The starting design is a 67-residue, three-helix minibinder against Immunity protein 8 from Bacillales.

Target sequence: MINPILQSSHIRYDEWGEEPDDFYVCLEVFIGEEDKEGSEVFTFHVISPKRLLKNSKDTLEIEVGRGYLITSDYSLSRIEAKIDQLLKNCKRENWDLVINAISRYGIWEDES

Starting binder: MSDEELREVIQALVDRVADDADKLRRLIAVSEEDVEFYREAGNNEAHTFFTFLLIGLRKALAELEAQ

Computed backbone of the complex, before any changes:
């Protein structure tokens, strides 16, 4: 079994409203194999329900469900903990299967 | 965000599609999948969000079909 681990995360860009629970953060996440060098890059869209309401007028059905982490509490450490928990469910027999499992939650940057 | 605030946001989202039975049915199907998905993943906030959304969507569809 191959264990994916969160190596680092970086904010690519963000949008903020006046309230602390009104945000969208595009997070670039580096995930690698435990005890090995190298990483794959995944995009996670972290969005609050208020921001989802503002951004999704005509696209709600298209963007809800894949690649989005919905939370009303922006905290990078808590978001990373949620990603860590998701990765525990992505252990597979080979790296290609691990990437496929992670792609349920995020968008793999090398995906074509 | 309080449960009351979340319910207000959910109602606003539902209202945007409440007059379109086909969209409601599609979003219900998606939300049913996401409820189970986030329950299995242990993401309680997302699970709560989609649970509330599913309830609101089902209510809207029932009301539309009763007209």
């Amino acid at each position: 079994m191959i264990n994916p681990i969160l190596q680092s995360s970086h904010i690519r860009y963000d949008e903020w409203g006046e309230e602390p629970d009104d945000f969208y953060v595009c997070l670039e996440v580096f995930i690698g194999e435990e005890d090995k060098e190298g990483s794959e890059v995944f995009t996670f869209h972290v969005i609050s329900p208020k921001r989802l309401l503002k951004n999704s007028k005509d696209t709600l059905e298209i963007e809800v469900g894949r690649g989005y982490l919905i939370t009303s509490d922006y905290s990078l450490s808590r978001i990373e903990a949620k990603i860590d928990q998701l990765l525990k469910n992505c252990k597979r027999e080979n790296w290609d299967l691990v990437i496929n499992a992670i792609s349920r939650y995020g968008i793999w940057e090398d995906e074509s | 965000m309080s449960d009351e605030e979340l319910r207000e946001v959910i109602q606003a989202l539902v209202d945007r599609v409440a007059d379109d039975a086909d969209k409601l049915r599609r979003l219900i199907a998606v939300s049913e999948e996401d409820v189970e998905f986030y329950r299995e993943a242990g993401n309680n906030e997302a699970h709560t969000f989609f649970t509330f959304l599913l309830i609101g969507l089902r209510k809207a569809l029932a009301e539309l079909e009763a007209q």

Helix 1 lays Leu6, Val9, Ala12 and Leu13 over target Pro49 and Leu53. Helix 2 rests Phe37 and Ala41 against target Tyr105, while its Tyr38 hydrogen-bonds to the backbone of target Tyr68. Helix 3 brings Glu45 to target Thr71 and Ser72, and its Phe49 and Phe50 flank target Ile70. Nothing here is measured in a lab: the structures and the effect of every change are computed. Each round starts from the baseline, meaning the best design so far, and all changes are in the binder.

Round 1 is Arg26Glu/Leu57Gln, a variant predicted to lose affinity for the target. Neither Arg26 in helix 2 nor Leu57 in helix 3 has a stable contact to lose, and the variant cannot be placed reliably, so contacts leave this unexplained. The charge reversal or a less stable binder fold might be responsible.

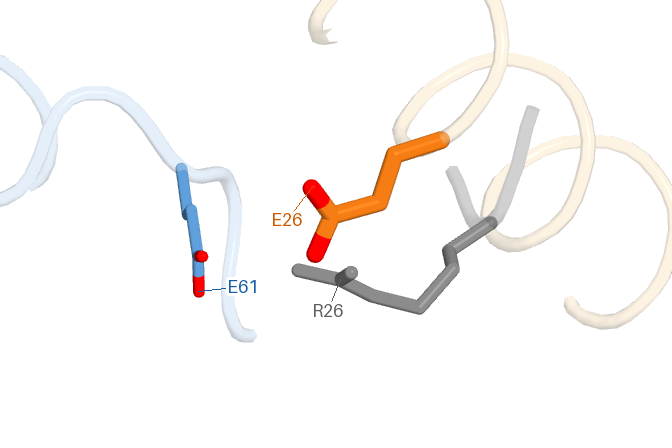
Arg26Glu beside target Glu61, with the old side chain in gray, the new one in orange and target residues in blue. Here and below, any dashes link polar atoms that lie close in one sampled model; the text goes by what most predictions agree on, which may be fewer bonds.

Round 2 makes Leu6Gln/Leu13Ile in helix 1, and predicted binding is weaker. In the baseline, Leu6 lies against target Pro49 and Leu13 against target Leu53. The variant has no dependable pose, but a polar amide and a differently branched side chain plausibly cover this hydrophobic patch less well.

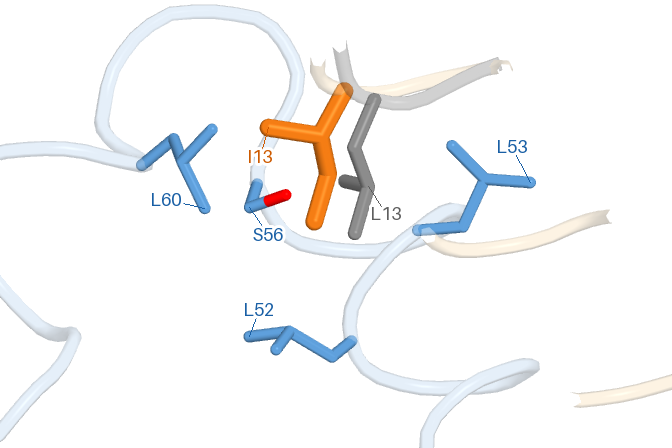
Leu13Ile, overlaid on the earlier pose, near target Leu52, Leu53, Ser56 and Leu60.

With Val9Gln/Glu45Tyr in round 3, the complex is expected to form less readily. Val9 normally touches target Pro49 and Leu53, while Glu45 hydrogen-bonds to target Thr71 and Ser72 and pairs with target Lys82. The new arrangement is uncertain; either added polarity in helix 1 or the missing carboxylate could be the cost.

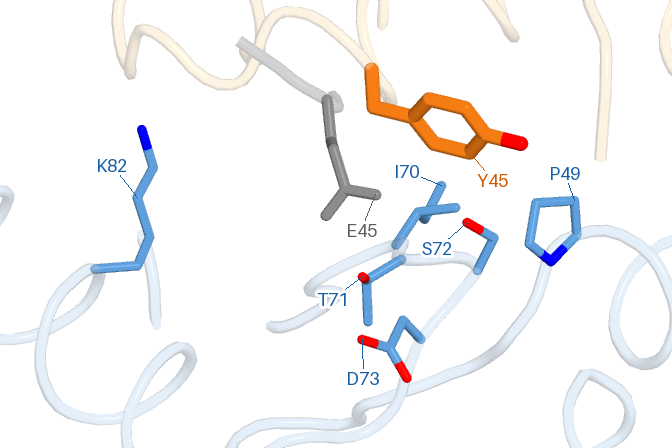
Glu45Tyr among target Ile70, Thr71, Ser72 and Lys82.

Round 4's Phe37Tyr/Ala41Asn variant is predicted to keep roughly the baseline's affinity. It sits differently, though: both helix 2 positions leave target Tyr105, with Tyr37 now hydrogen-bonding to target Asp73 and leaning on target Arg78, and Asn41 finding no lasting partner. The starting design remains the baseline.

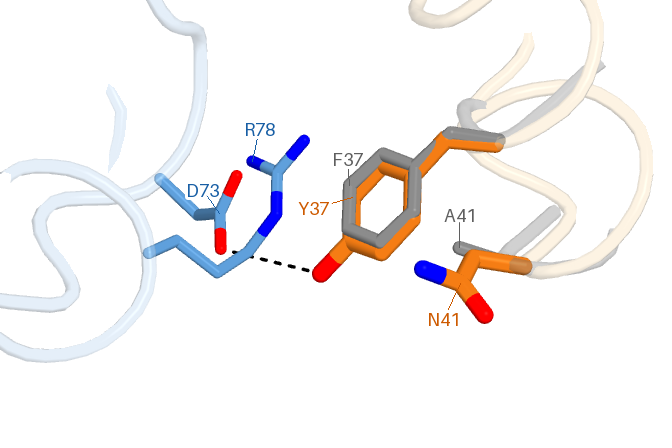
Phe37Tyr/Ala41Asn with target Asp73 and Arg78, the old binder overlaid on the new pose.

After Val9Ile/Glu33Asp in round 5, computed binding is about the same. Ile9 retains valine's contacts with target Pro49 and Leu53 and adds target Lys50, while either acid at position 33 in helix 2 only grazes target Arg104. Both changes preserve the local chemistry, and neither is kept here.

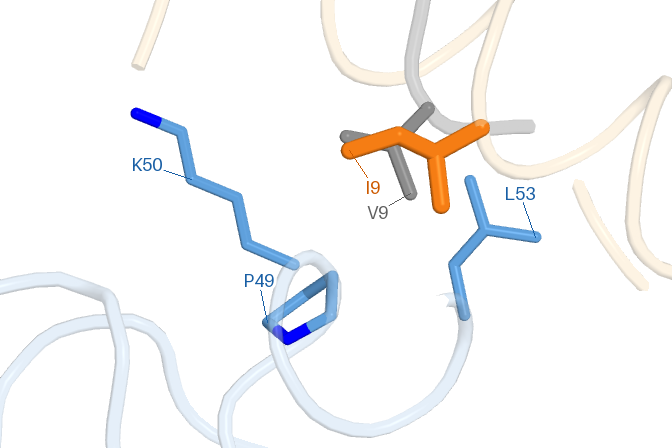
Val9Ile against target Pro49, Lys50 and Leu53.

With Asp34Asn/Ala41Met in round 6, the complex is predicted to form more readily. Where Ala41 reaches only target Tyr105, Met41 also reaches target Leu69 and Leu86, suggesting that its flexible side chain fills a hydrophobic recess. Position 34 brushes target Val64 and Gly65 either way, although removing its charge could matter too. Binder Asn43 also gains a hydrogen bond to the backbone of target Ile70. Both changes enter the baseline.

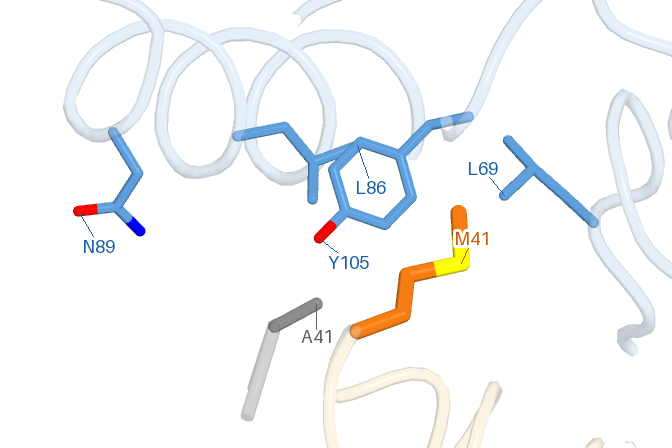
Ala41Met among target Leu69, Leu86, Asn89 and Tyr105.

Round 7 puts Gly42Asn/Asn43Ser in the loop between helices 2 and 3, and the variant is expected to lose affinity. The shorter Ser43 lacks the bond to the backbone of target Ile70, and both new residues merely skim target Lys82. Losing glycine may also constrain the turn. The pair is dropped.

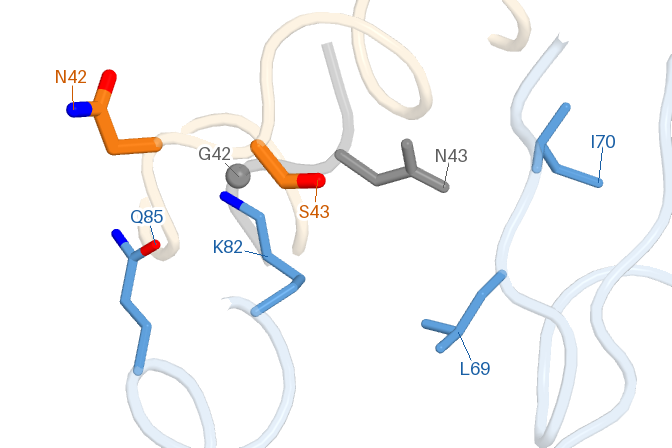
Gly42Asn/Asn43Ser near target Leu69, Ile70, Lys82 and Gln85.

Round 8 is Tyr38Phe/Glu45Ala, and predicted binding is much weaker. Phenylalanine lacks the hydroxyl that ties Tyr38 to the backbone of target Gly65 and Tyr68, and alanine cannot reproduce Glu45's bonds to target Thr71 and Ser72. No reliable pose emerges. These polar anchors probably help position the binder, but their separate contributions are unknown.

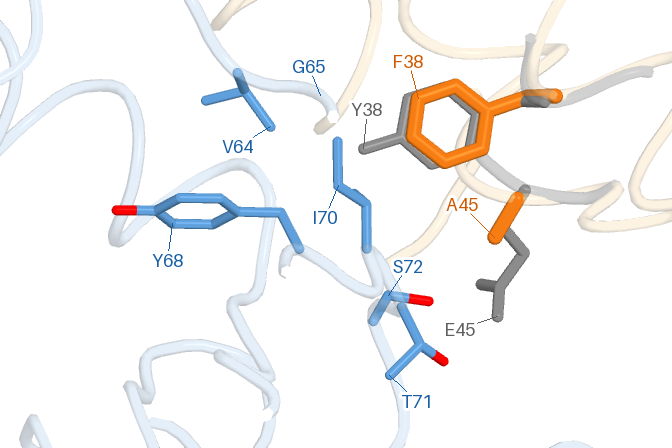
Tyr38Phe/Glu45Ala, overlaid on the earlier pose, with target Gly65, Tyr68, Thr71 and Ser72.

With Val9Ile/Ala12Phe in round 9, the modelled complex forms more readily. Val9 touches only target Leu53 in this baseline, whereas Ile9 adds target Pro49 and Lys50; Phe12 meets target Leu53 as alanine does, but with a larger surface to offer. Elsewhere, binder Lys23 gains a salt bridge to target Asp58 and binder Arg26 settles against target Leu60. Fuller hydrophobic coverage may explain the gain, though Val9Ile was also in the neutral fifth round and neither change is tested alone. Both are carried forward.

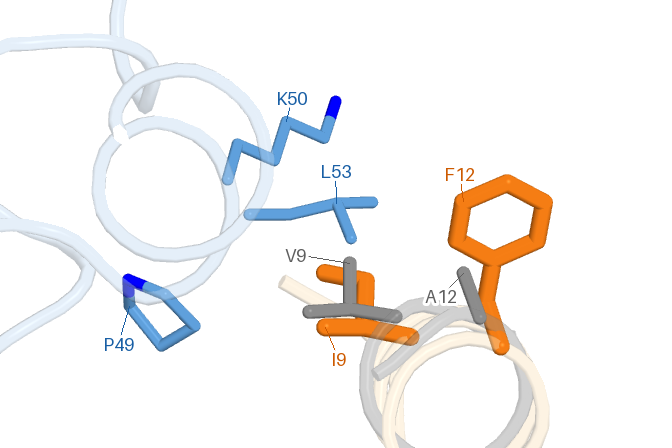
Val9Ile/Ala12Phe over target Pro49, Lys50 and Leu53.

Round 10's Val17His/Met41Tyr variant is predicted to lose a great deal of affinity. Val17, in helix 1, only brushes target Asp58 and Thr59, while Met41 nestles among target Leu69, Leu86 and Tyr105. A rigid ring may not fit where methionine bends, but with no trustworthy pose, histidine cannot be cleared of blame.

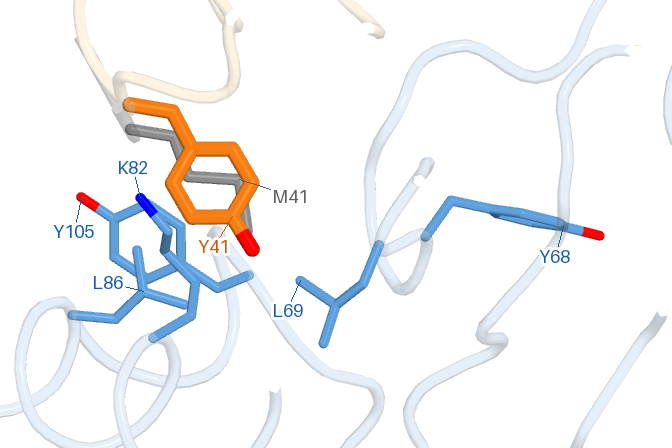
Met41Tyr amid target Leu69, Lys82, Leu86 and Tyr105.

After Arg16Trp/Phe37Thr in round 11, computed binding is far weaker. Arg16, in helix 1, hydrogen-bonds to target Ser56 and the backbone of target Leu53, and Phe37 covers target Gly65, Arg66 and Tyr105. The variant's placement is unresolved, but tryptophan probably cannot mimic arginine's bonding, and threonine offers much less surface than a ring.

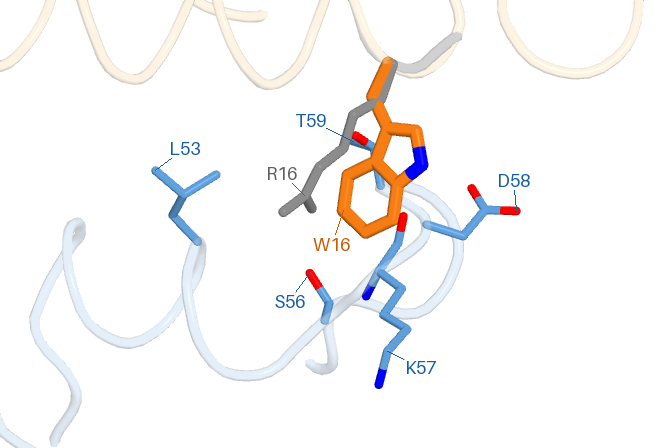
Arg16Trp, overlaid on the earlier pose, beside target Leu53, Ser56 and Lys57.

With Arg16Met/Phe50Arg in round 12, the complex is expected to form far less readily. Methionine gives up Arg16's hydrogen-bond donors, and Arg50 puts a charge where phenylalanine lies against target Val64 and Ile70. Either could hurt, and again there is no credible pose to inspect.

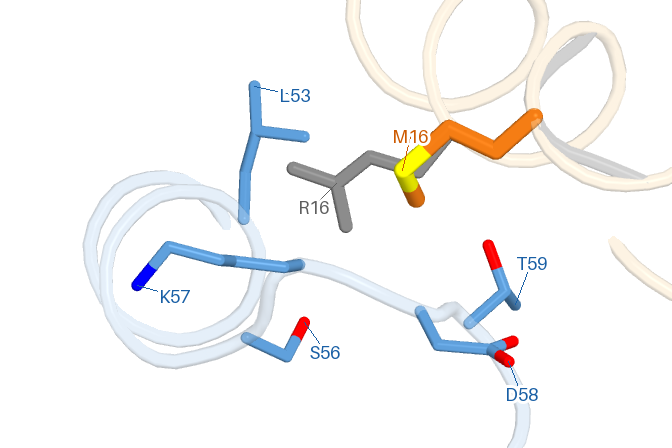
Arg16Met, overlaid on the earlier pose, near target Leu53, Ser56 and Lys57.

Round 13 is Ile9Ala/Leu13Ile, a variant predicted to lose affinity sharply. Ala9 keeps target Leu53 but falls short of target Pro49 and Lys50. Leu13 contacts target Leu53, Thr59 and Ile62, whereas Ile13 only skims target Leu53 and Ser56. Leu13Ile has now appeared in two losing pairs, which suggests, without proving, that shape matters here as well as hydrophobicity.

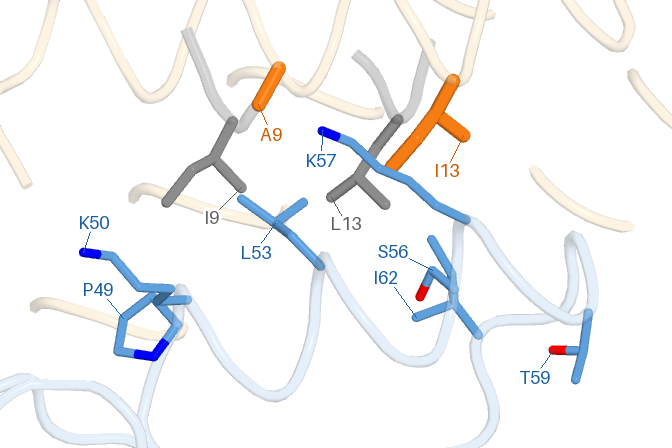
Ile9Ala/Leu13Ile with target Pro49, Lys50, Leu53, Thr59 and Ile62.

After Ile9Gln/Tyr38Ser in round 14, modelled binding is much weaker. The binder shifts: Gln9 still touches target Leu53 and hydrogen-bonds to target Lys57, but leaves target Pro49 and Lys50. Ser38 loses the bonds to the backbone of target Gly65 and Tyr68, presumably because its hydroxyl lacks tyrosine's reach.

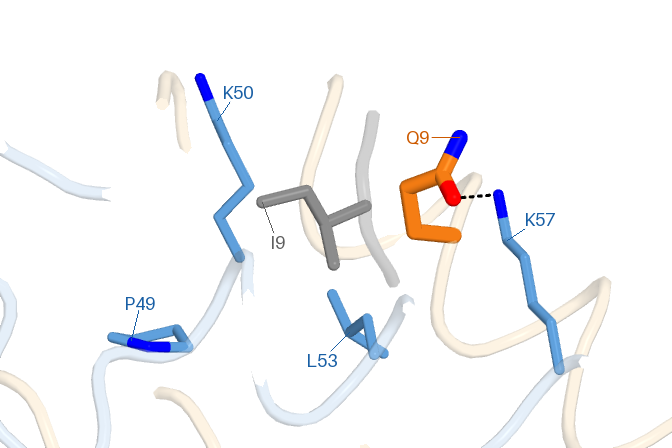
Ile9Gln beside target Pro49, Lys50, Leu53 and Lys57.

With Met1Tyr/Phe37Tyr in round 15, the complex is predicted to form much less readily. At the N-terminus, Tyr1 trades methionine's contacts with target Pro49 and Lys50 for a hydrogen bond to target Asp21. Tyr37 stays on target Gly65 and Arg66, but leaves target Tyr105 and bonds to the backbone of target Arg104. Binder Leu6 and Ile9 also come off target Pro49. The new bonds may not repay the disturbed packing, though Phe37Tyr was tolerated in round 4's different pose. The round 9 design remains the baseline.

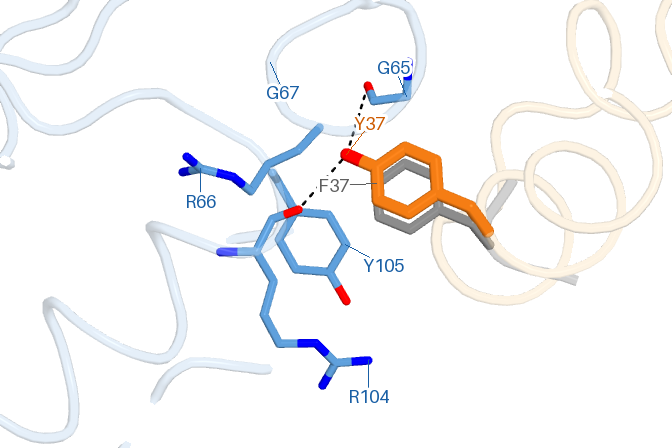
Phe37Tyr near target Gly65, Arg66, Arg104 and Tyr105.

Round 16 makes Ala46Gly/Ala60Arg in helix 3, and the variant is predicted to gain a great deal of affinity. Local contacts do not explain this: Gly46 only grazes target Ile70, which alanine rests against, and position 60 has no consistent partner before or after. Further off, binder Val14 gains target Leu60 and binder Val17 gains target Asp58 and Thr59. Binder Glu5 no longer sits near the like-charged target Asp21, while binder Leu6 and Ile9 release target Pro49. Removing a methyl group may let the bundle settle differently, but Arg60 could contribute too. Both changes are kept.

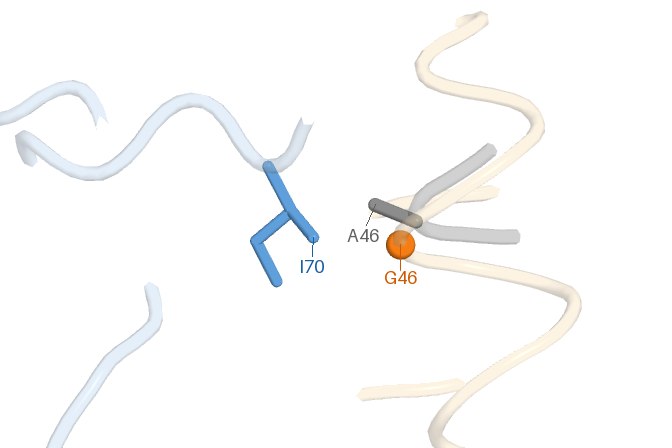
Ala46Gly next to target Ile70.

The best design overall is therefore Val9Ile/Ala12Phe/Asp34Asn/Ala41Met/Ala46Gly/Ala60Arg, with a confidently modelled interface and much stronger predicted binding than the start.

Final binder: MSDEELREIIQFLVDRVADDADKLRRLIAVSEENVEFYREMGNNEGHTFFTFLLIGLRKRLAELEAQ

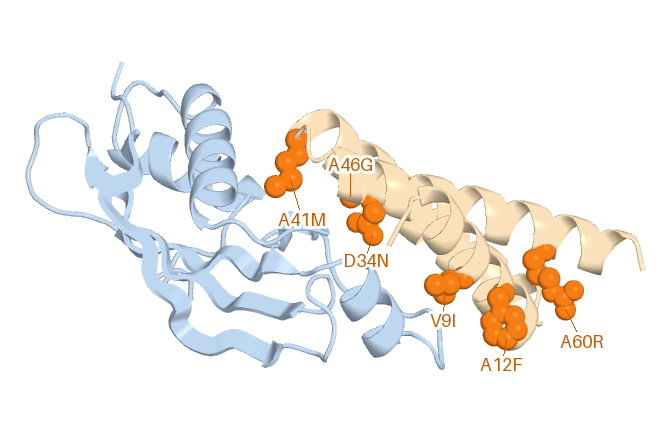
The whole final complex, with the target in pale blue, the binder in pale orange and side chains that differ from the start as orange spheres.

For this target, the predictions favor broad hydrophobic coverage held in place by a few polar anchors, with the caveat that every change was tested in a pair. Helix 1 wants aliphatic side chains: Ile9, Ile10 and Leu13 on target Leu53, and Val14 and Val17 on target Leu60. Position 41 suits a flexible hydrophobe such as methionine among target Leu69, Leu86 and Tyr105. Aromatic rings cover much of the rest, with binder Phe37 on target Gly65 and Arg66, and binder Phe49 and Phe50 around target Ile62. A very small residue at position 46 appears to suit its place beside target Ile70.

The favored anchors are binder Arg16, Tyr38 and Asn43, all bonding to the target's backbone, and binder Glu45 at target Thr71 and Ser72. Salt bridges from binder Arg26 to target Glu61 and from binder Glu40 to target Arg104 complete the picture. The predictions argue against stripping or shortening those anchors, making position 9 small or polar, swapping Leu13 for isoleucine, or placing a bulky ring at 41 or a charge at 50.